Side-chain swaps in a minibinder against a bacterial restriction endonuclease

The surface that the binder covered on this bacterial restriction endonuclease consisted mainly of loops, which presented exposed backbone, several nonpolar side chains and a scattering of lysines. All structures and effects on binding described here were computed, and none was measured.

Target sequence: MNELQELASLIKQRNQIDSLISVIINRPAIIGHTGEYIASRIFGIRLAESASHKGIDGYFTDGSLQGRSVNIKWYTKKTGLLDINPDCLPDYFLVMTGGKGSAVSSKGKTLPWCIKHVYLFDAAELVNELAARGVGIGIATSVKKDMWEQAEIYPVQRNRLFEVNEEMARQLRLFDF

Starting binder sequence: MSKSEKRAEGKKLAKSYAKNPEAFSEFASIIFGSEEAFNKNFQDFKEDNPDYSIKEFMAEALGDDDFDLDDLDQ

Modelled complex:
Amino acid sequence: MNELQELASLIKQRNQIDSLISVIINRPAIIGHTGEYIASRIFGIRLAESASHKGIDGYFTDGSLQGRSVNIKWYTKKTGLLDINPDCLPDYFLVMTGGKGSAVSSKGKTLPWCIKHVYLFDAAELVNELAARGVGIGIATSVKKDMWEQAEIYPVQRNRLFEVNEEMARQLRLFDF
Amino acid sequence: MSKSEKRAEGKKLAKSYAKNPEAFSEFASIIFGSEEAFNKNFQDFKEDNPDYSIKEFMAEALGDDDFDLDDLDQ
Repeated sequence: MNELQELASLIKQRNQIDSLISVIINRPAIIGHTGEYIASRIFGIRLAESASHKGIDGYFTDGSLQGRSVNIKWYTKKTGLLDINPDCLPDYFLVMTGGKGSAVSSKGKTLPWCIKHVYLFDAAELVNELAARGVGIGIATSVKKDMWEQAEIYPVQRNRLFEVNEEMARQLRLFDF
Repeated sequence: MSKSEKRAEGKKLAKSYAKNPEAFSEFASIIFGSEEAFNKNFQDFKEDNPDYSIKEFMAEALGDDDFDLDDLDQ
């Protein structure tokens, strides 16, 4: 079997897997859509229509945050960069990340989709603090480690904005590869 | 400018970085808002990610997608 035959077989399998994922999430099987589905089911978020409001992926459906808007991110690695559109702020950013990134992993590598950490940021408080620190806010906003730590809700419950209960934690562990 | 337009223009500017001294200023303006913002964001990023070079930071800022880090070398 030559490398082209193997590659063709792998692409066929990938297409089949992507199709199966798309049936589950009812959207094309890209990381953003998949992350929104996962977060909506675990954290109780009603996903918004795509034409509703830029920067808002959905709204919390119950609990202390009920009715509050949220933007959902899933990064395959954590480097501290956060995509923020300051013209279209939600009430919260909910951010799921894989493990700590490294410079070696930046060159042309496919990283697994996994959830190692979940963070919840009050978006207005985050933007105000970044501005006070002189940080450029945009598609590549540098958010310092201390700000991420304060926002963490899984696996360590550090902030009080949202409680991750045992059922939520159990569901998150399904994606901790 | 849309997010994808910023990334596309940023990639073009990053490729011409060493050959066009104005390209860095425009890259910083488009992606970070200014050279001052770039410097602050890189400083903060570098403190938490000491193994990253400025080129690797620029690649990270342009996204996880198909940006080839070799395109930053001259």

In the starting model, binder helix 3 placed F45 against target T79 and L81, N41 along target G136, A140 and S142, and E47 and D48 beside target K144. Binder I31 and F32, in helix 2, covered target I139 and A140. Each variant was made from the best design so far, called the parent, and all swap positions refer to the 74-residue binder.

Variant 1, E to D at position 60, was predicted to leave the binder less able to bind the target. The shorter acid in helix 4 kept the salt bridge to target K77 and came against T79. Elsewhere, binder D44 gained a salt bridge to target R133, while N41 lost hydrogen bonds to target A140 and S142. This rearrangement along helix 3 may have mattered more than the local change.

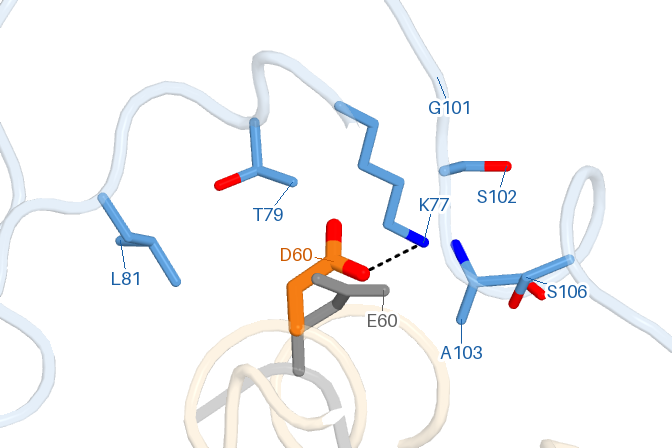
E to D at position 60, with the old side chain in gray, the new one in orange and target residues, including K77 and T79, in blue. Dashes in these pictures mark polar contacts in a single prediction; the discussion ignores those that don't recur across predictions.

Variant 2 combined K to L at position 40, F to S at 45, N to Y at 49 and F to Y at 57, and predicted binding was greatly weakened relative to the parent. The small, polar S45 gave up the ring's contact with target T79 and L81. Y49 lay against target T79 and K100 without the asparagine's hydrogen bonds, and L40 only grazed target G134. Y57 reached target L81, but apparently could not make up for these losses.

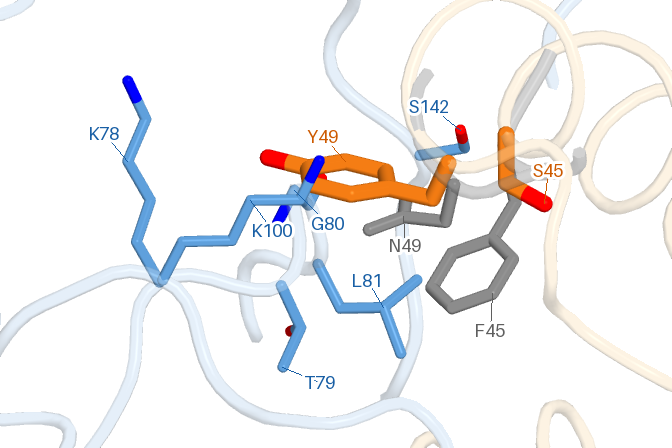
N to Y at position 49 and F to S at 45, with target T79, L81 and K100.

With K to A at position 3, D to V at 44, F to L at 45 and E to D at 60 in variant 3, computed binding went up. The binder shifted, with L45 fitting against target G80, L81 and S142, and V44 against S142 and K144. A3 lost the lysine's salt bridge to target D83 but also removed a positive charge near target K73. Better nonpolar packing and less repulsion were plausible causes, although the gain could not be assigned to one swap, and D60 had been unfavorable alone. Variant 3 became the parent.

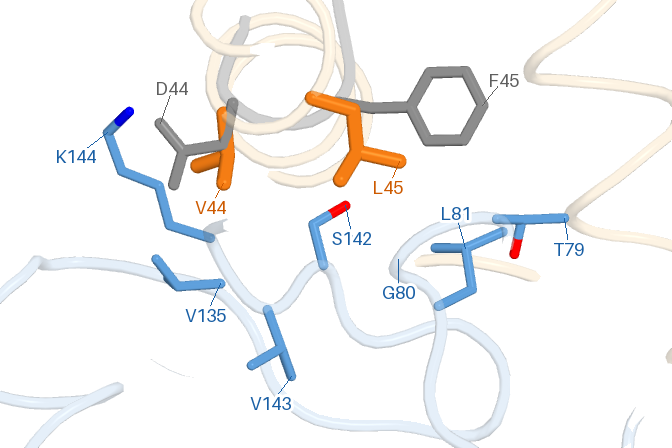
F to L at position 45 and D to V at 44, with target G80, L81, S142 and K144.

Following N to A at position 41, L to F at 45, F to Y at 57 and D to E at 60 in variant 4, the modelled complex was less stable. A41 kept a backbone hydrogen bond to target S142 but had no amide to bond with G136 and S142. In the shifted pose, F45 traded target G80 and S142 for T79, and Y57 drew back from target L81. The missing amide was a likely contributor.

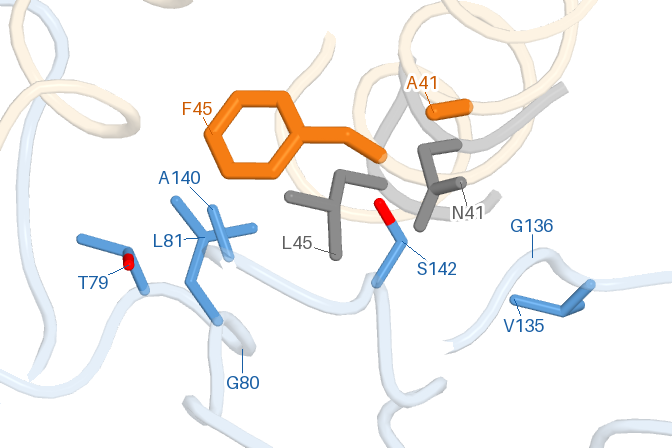
L to F at position 45 and N to A at 41, with target L81, G136 and S142.

Variant 5 was modified through E to Q at position 47, F to Y at 57, D to K at 60 and A to G at 61, and its predicted affinity fell sharply. K60 replaced the salt bridge to target K77 with a like charge, and glycine may have loosened helix 4. The binder moved, and its K6 and R7 left target I139. New hydrogen bonds from Q47 to target K144 and from Y57 to the backbone of target A140 evidently did not compensate.

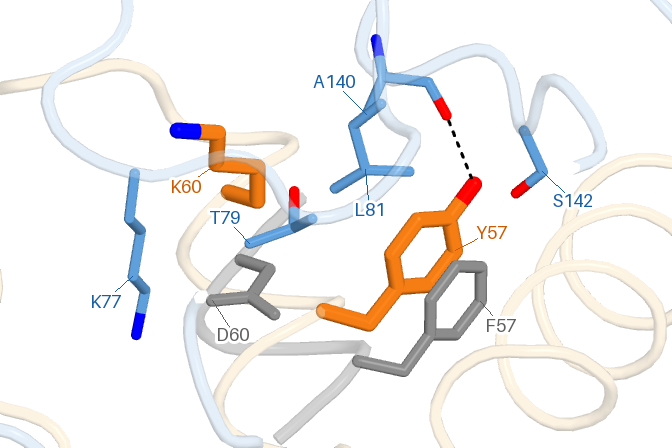
D to K at position 60 and F to Y at 57, with target K77, L81 and A140.

After E to W at position 47, A to L at 61, L to N at 69 and D to Y at 70, variant 6 was expected to bind much more loosely. L61 pressed on target L81, which alanine had only brushed, and W47 lay against target K144. The pose changed, however, and binder I31 and F32 lost target I139 and A140, while N69 and Y70 made no lasting contact. Extra bulk at position 61 may have wedged the surfaces apart.

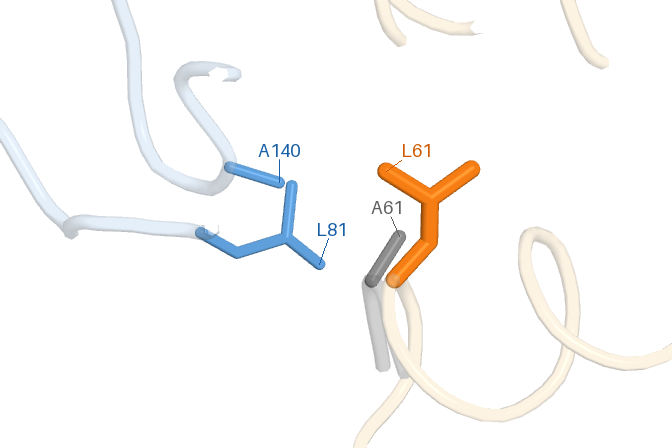
A to L at position 61, with target L81 and A140.

Variant 7, carrying D to A at position 48, D to E at 60, D to N at 68 and L to Q at 69, was predicted to be less able to bind. A48 lost the aspartate's salt bridge to target K144 and its hydrogen bond to the backbone of K145. This seemed the likeliest cause, since E60 preserved the contacts with target K77 and T79, and positions 68 and 69 had touched the target only lightly.

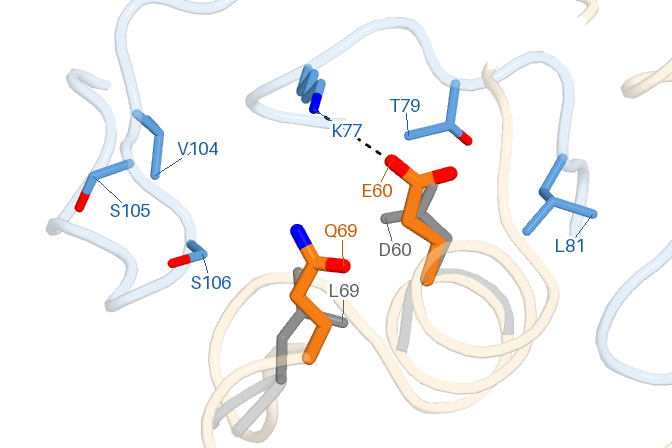
D to E at position 60 and L to Q at 69, with target K77, T79 and V104.

Variant 8 combined I to T at position 31, F to E at 32, L to E at 45 and E to R at 56, and computed binding was greatly weakened. The binder could not be placed reliably, so its new contacts were unknown. In the parent, I31, F32 and L45 had covered target I139, A140 and L81, and polar or charged replacements would probably be costly to bury there.

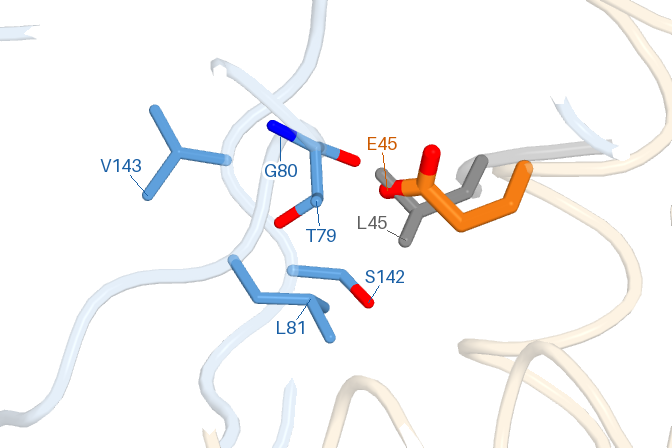
L to E at position 45, with target G80, L81 and S142.

With F to M at position 32, F to Y at 42, E to D at 47 and E to W at 56 in variant 9, predicted binding went down. M32 still met target A140, Y42 and D47 remained marginal, and W56 added a hydrogen bond to the backbone of target S102. Binder K40 lost its hold on target R133 and V135, but the contacts gave no clear explanation.

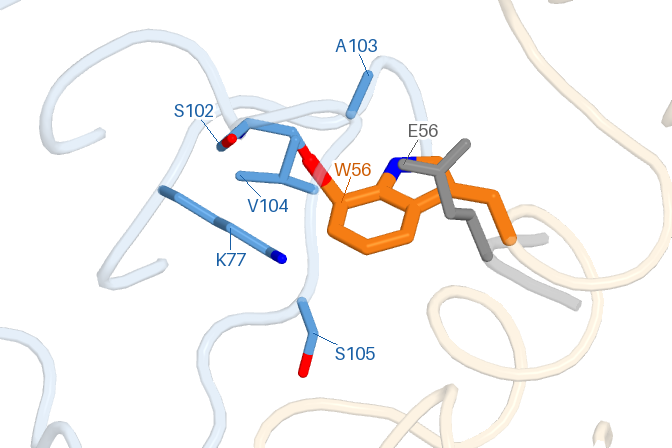
E to W at position 56, with target S102 and A103.

Following D to T at position 68 in variant 10, the modelled complex was about equally stable. Aspartate in this binder loop had skimmed target S106 and K107, whereas threonine rested on V104 and S105, and binder L69 reached target A103. The added contact brought no evident benefit, and variant 3 remained the parent.

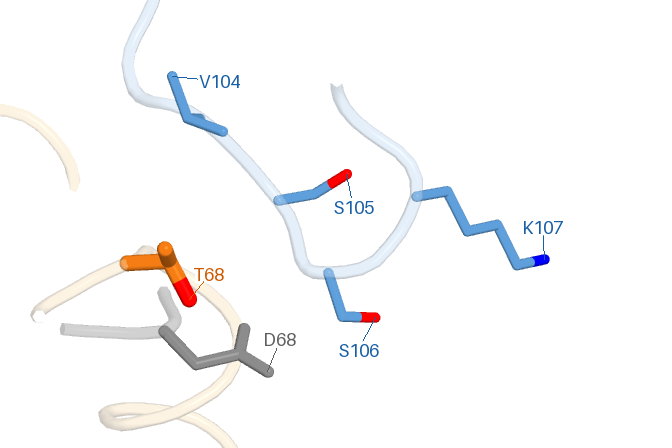
D to T at position 68, with target V104, S105, S106 and K107.

Variant 11 was modified through F to Y at position 32, N to Q at 41, S to T at 53 and D to T at 68, and its predicted affinity rose. Y32 kept its ring on target A140 and added a hydrogen bond to that residue's backbone, while the longer Q41 preserved the bonds to target G136 and S142. Binder D60 also gained a bond to the backbone of target A103. T53 stayed off the target and T68 had been neutral alone, which pointed to positions 32 and 41 without separating them. Variant 11 became the parent.

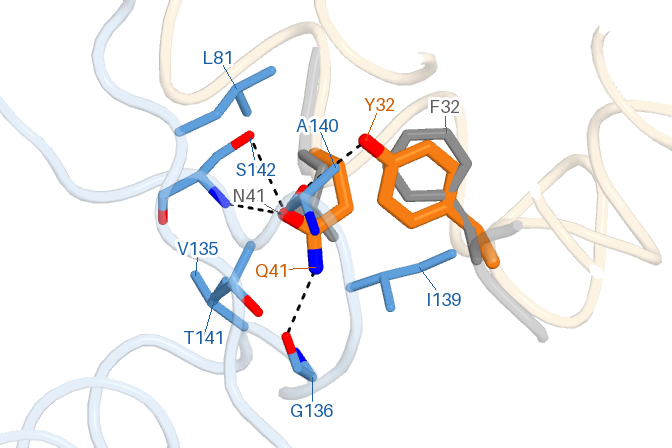
N to Q at position 41 and F to Y at 32, with target G136, A140 and S142.

After Q to E at position 41, Y to S at 52, A to S at 59 and D to S at 70, variant 12 was expected to bind far more loosely. The serines lost the contacts that Y52, A59 and D70 had made with target S102, A103 and K107, respectively. E41 retained the modelled hydrogen bonds, although a carboxylate costs more than an amide to remove from water. Either effect could have contributed.

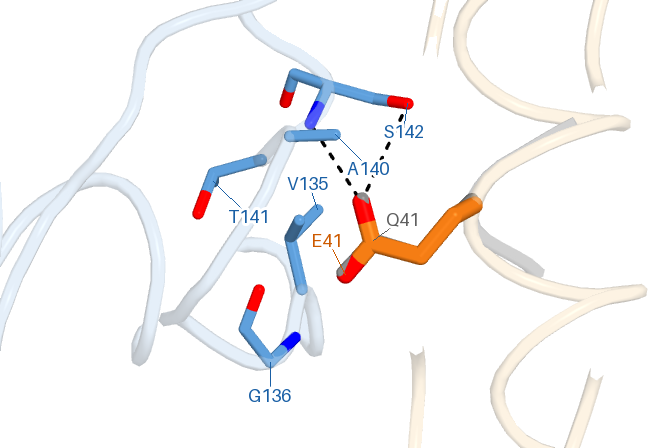
Q to E at position 41, with target G136, A140 and S142.

Variant 13, carrying I to V at position 31, Y to F at 32, L to E at 45 and L to F at 69, was predicted to be much less able to bind. No dependable arrangement of the complex emerged. As in variant 8, a charge replaced the leucine facing target L81, which made E45 a suspect. F32 also lacked the hydroxyl for bonding to target A140, and F69 may have fitted poorly where leucine had lain along target A103 to S105.

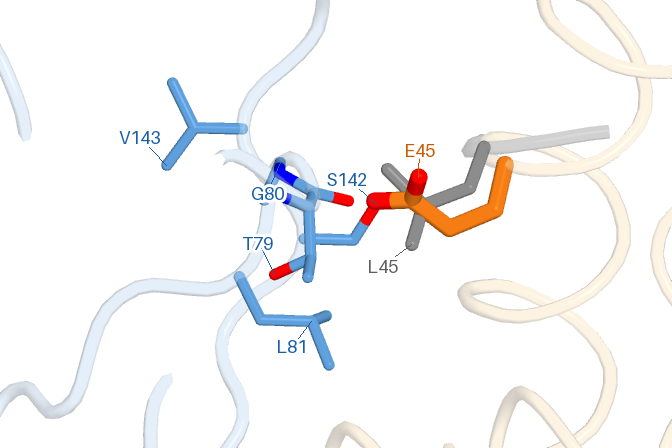
L to E at position 45, with target T79, G80, L81 and S142.

Variant 14 combined R to D at position 7, A to Y at 59, A to M at 61 and D to Y at 70, and predicted binding was severely weakened. The binder's position became uncertain, leaving only the parent's contacts as a guide. R7 had formed a salt bridge with target D83, which an aspartate would tend to repel. Y59 and M61 may also have crowded target A103, L81 and A140.

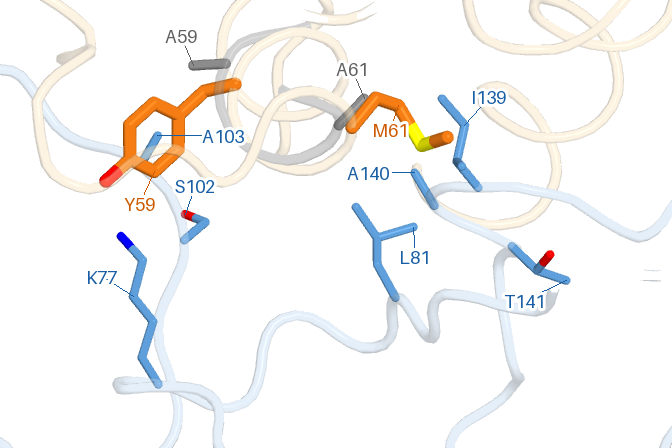
A to M at position 61 and A to Y at 59, laid onto the parent's pose, with target L81, A103 and A140.

With E to Q at position 47 in variant 15, computed binding stayed about where it was. Glutamine still lay against target K144 but could not form the salt bridge. That ion pair therefore appeared dispensable, perhaps because binder D48 offered another acid nearby. The swap was not kept.

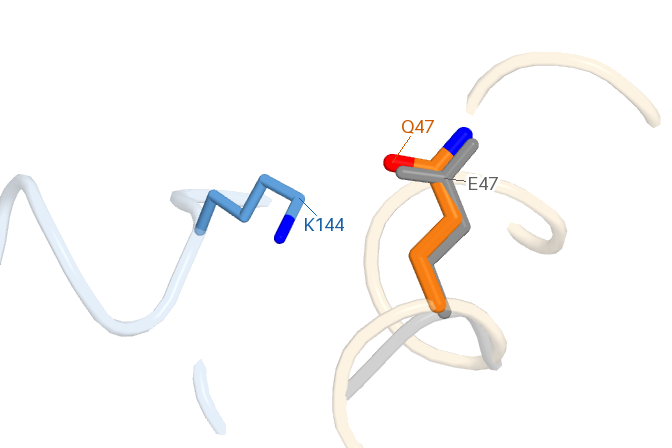
E to Q at position 47, with target K144.

Following R to M at position 7, D to N at 60, A to P at 61 and L to A at 69 in variant 16, the modelled complex was far less stable. No trustworthy pose was obtained. The swaps removed the charge paired with target D83, neutralized the acid beside target T79 and A103, and shortened the side chain lying along target A103 to S105. Proline, which cannot donate a backbone hydrogen bond, may also have distorted helix 4.

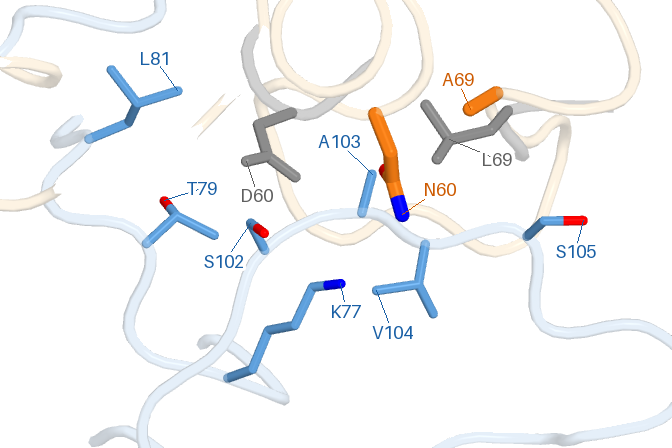
D to N at position 60 and L to A at 69, laid onto the parent's pose, with target T79, A103 and V104.

Variant 17 was modified through G to D at position 63, and its predicted affinity rose. Glycine in this loop had made no persistent contact, whereas aspartate lay against target Y75, and binder T68 settled onto target S105 and S106. The gain belonged to this swap alone and came despite the like charge of nearby target D83. The new contact, or a less flexible loop, may have outweighed that repulsion. Variant 17 became the parent.

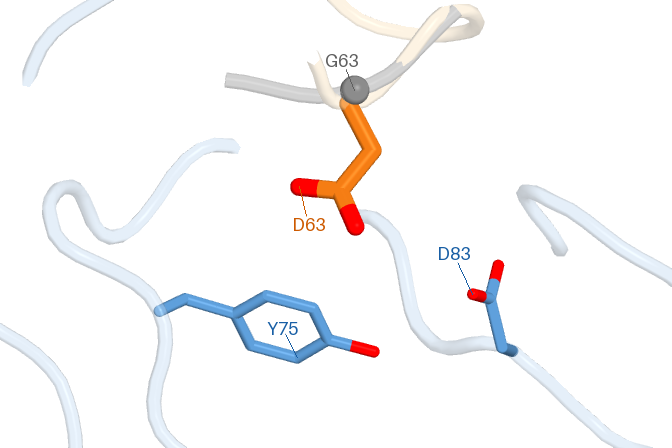
G to D at position 63, with target Y75 and D83.

After E to Q at position 47, E to D at 56, F to Y at 57 and A to G at 61, variant 18 was expected to bind much more loosely. Its placement on the target was unresolved. Q47 had been neutral in the previous parent, so suspicion fell on helix 4, where E56 had bonded to target S102 and F57 had rested on target L81. Y57 and G61 had also occurred together in variant 5, suggesting that a hydroxyl near that leucine or a more flexible helix was poorly tolerated.

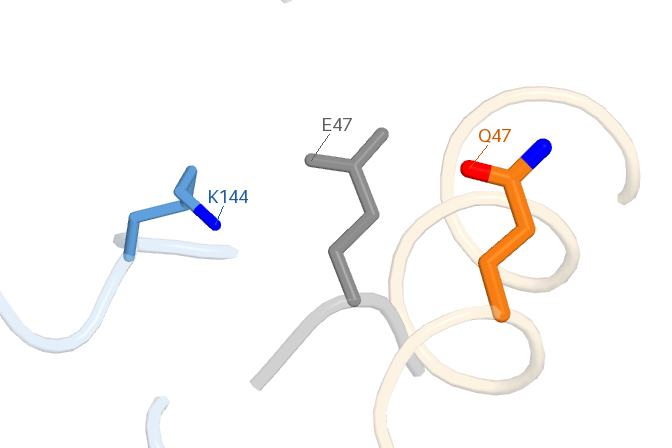
E to Q at position 47, laid onto the parent's pose, with target K144.

Variant 17 was the best design overall, with a confidently modelled interface and far better predicted binding than the start. It carried A3, V44, L45 and D60 from variant 3, Y32, Q41, T53 and T68 from variant 11, and its own D63.

Final binder sequence: MSASEKRAEGKKLAKSYAKNPEAFSEFASIIYGSEEAFNKQFQVLKEDNPDYTIKEFMADALDDDDFTLDDLDQ

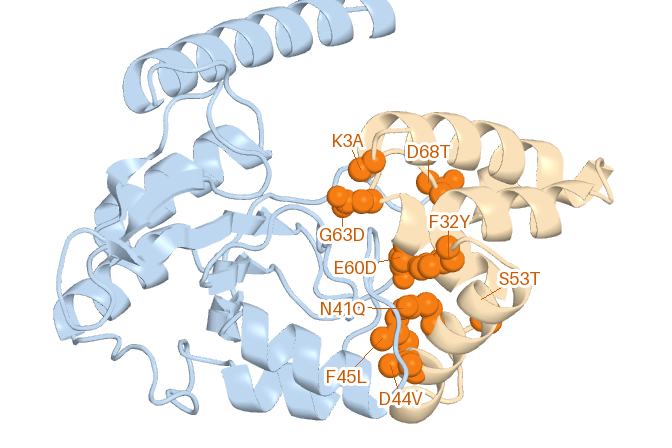
The final complex, with the target in pale blue, the binder in pale orange and side chains that differ from the start as orange spheres.

The predictions favored a nonpolar center, with binder L45 and F57 on target L81, V44 against target S142 and K144, and I31 on target I139. Around it they favored side chains that bond to exposed target backbone: tyrosine at 32 for A140, a neutral amide at 41 for G136 and S142, and aspartate at 48 for K145. Binder R7, D48 and D60 complemented the charges of target D83, K144 and K77, although aspartate at 60 showed no advantage of its own over glutamate. Aspartate was preferred to glycine at 63, beside target Y75, and binder L69 and D70 lined target A103 to S106. Positions 47 and 68 each tolerated an uncharged polar residue.

The predictions disfavored designs with a polar or charged residue at 45, alanine or an acid at 41, tyrosine at 57, reversed charges at 7 or 60, or replacements for D48, A61 or L69. These swaps were all made in combination with others, so their individual costs remained inferences.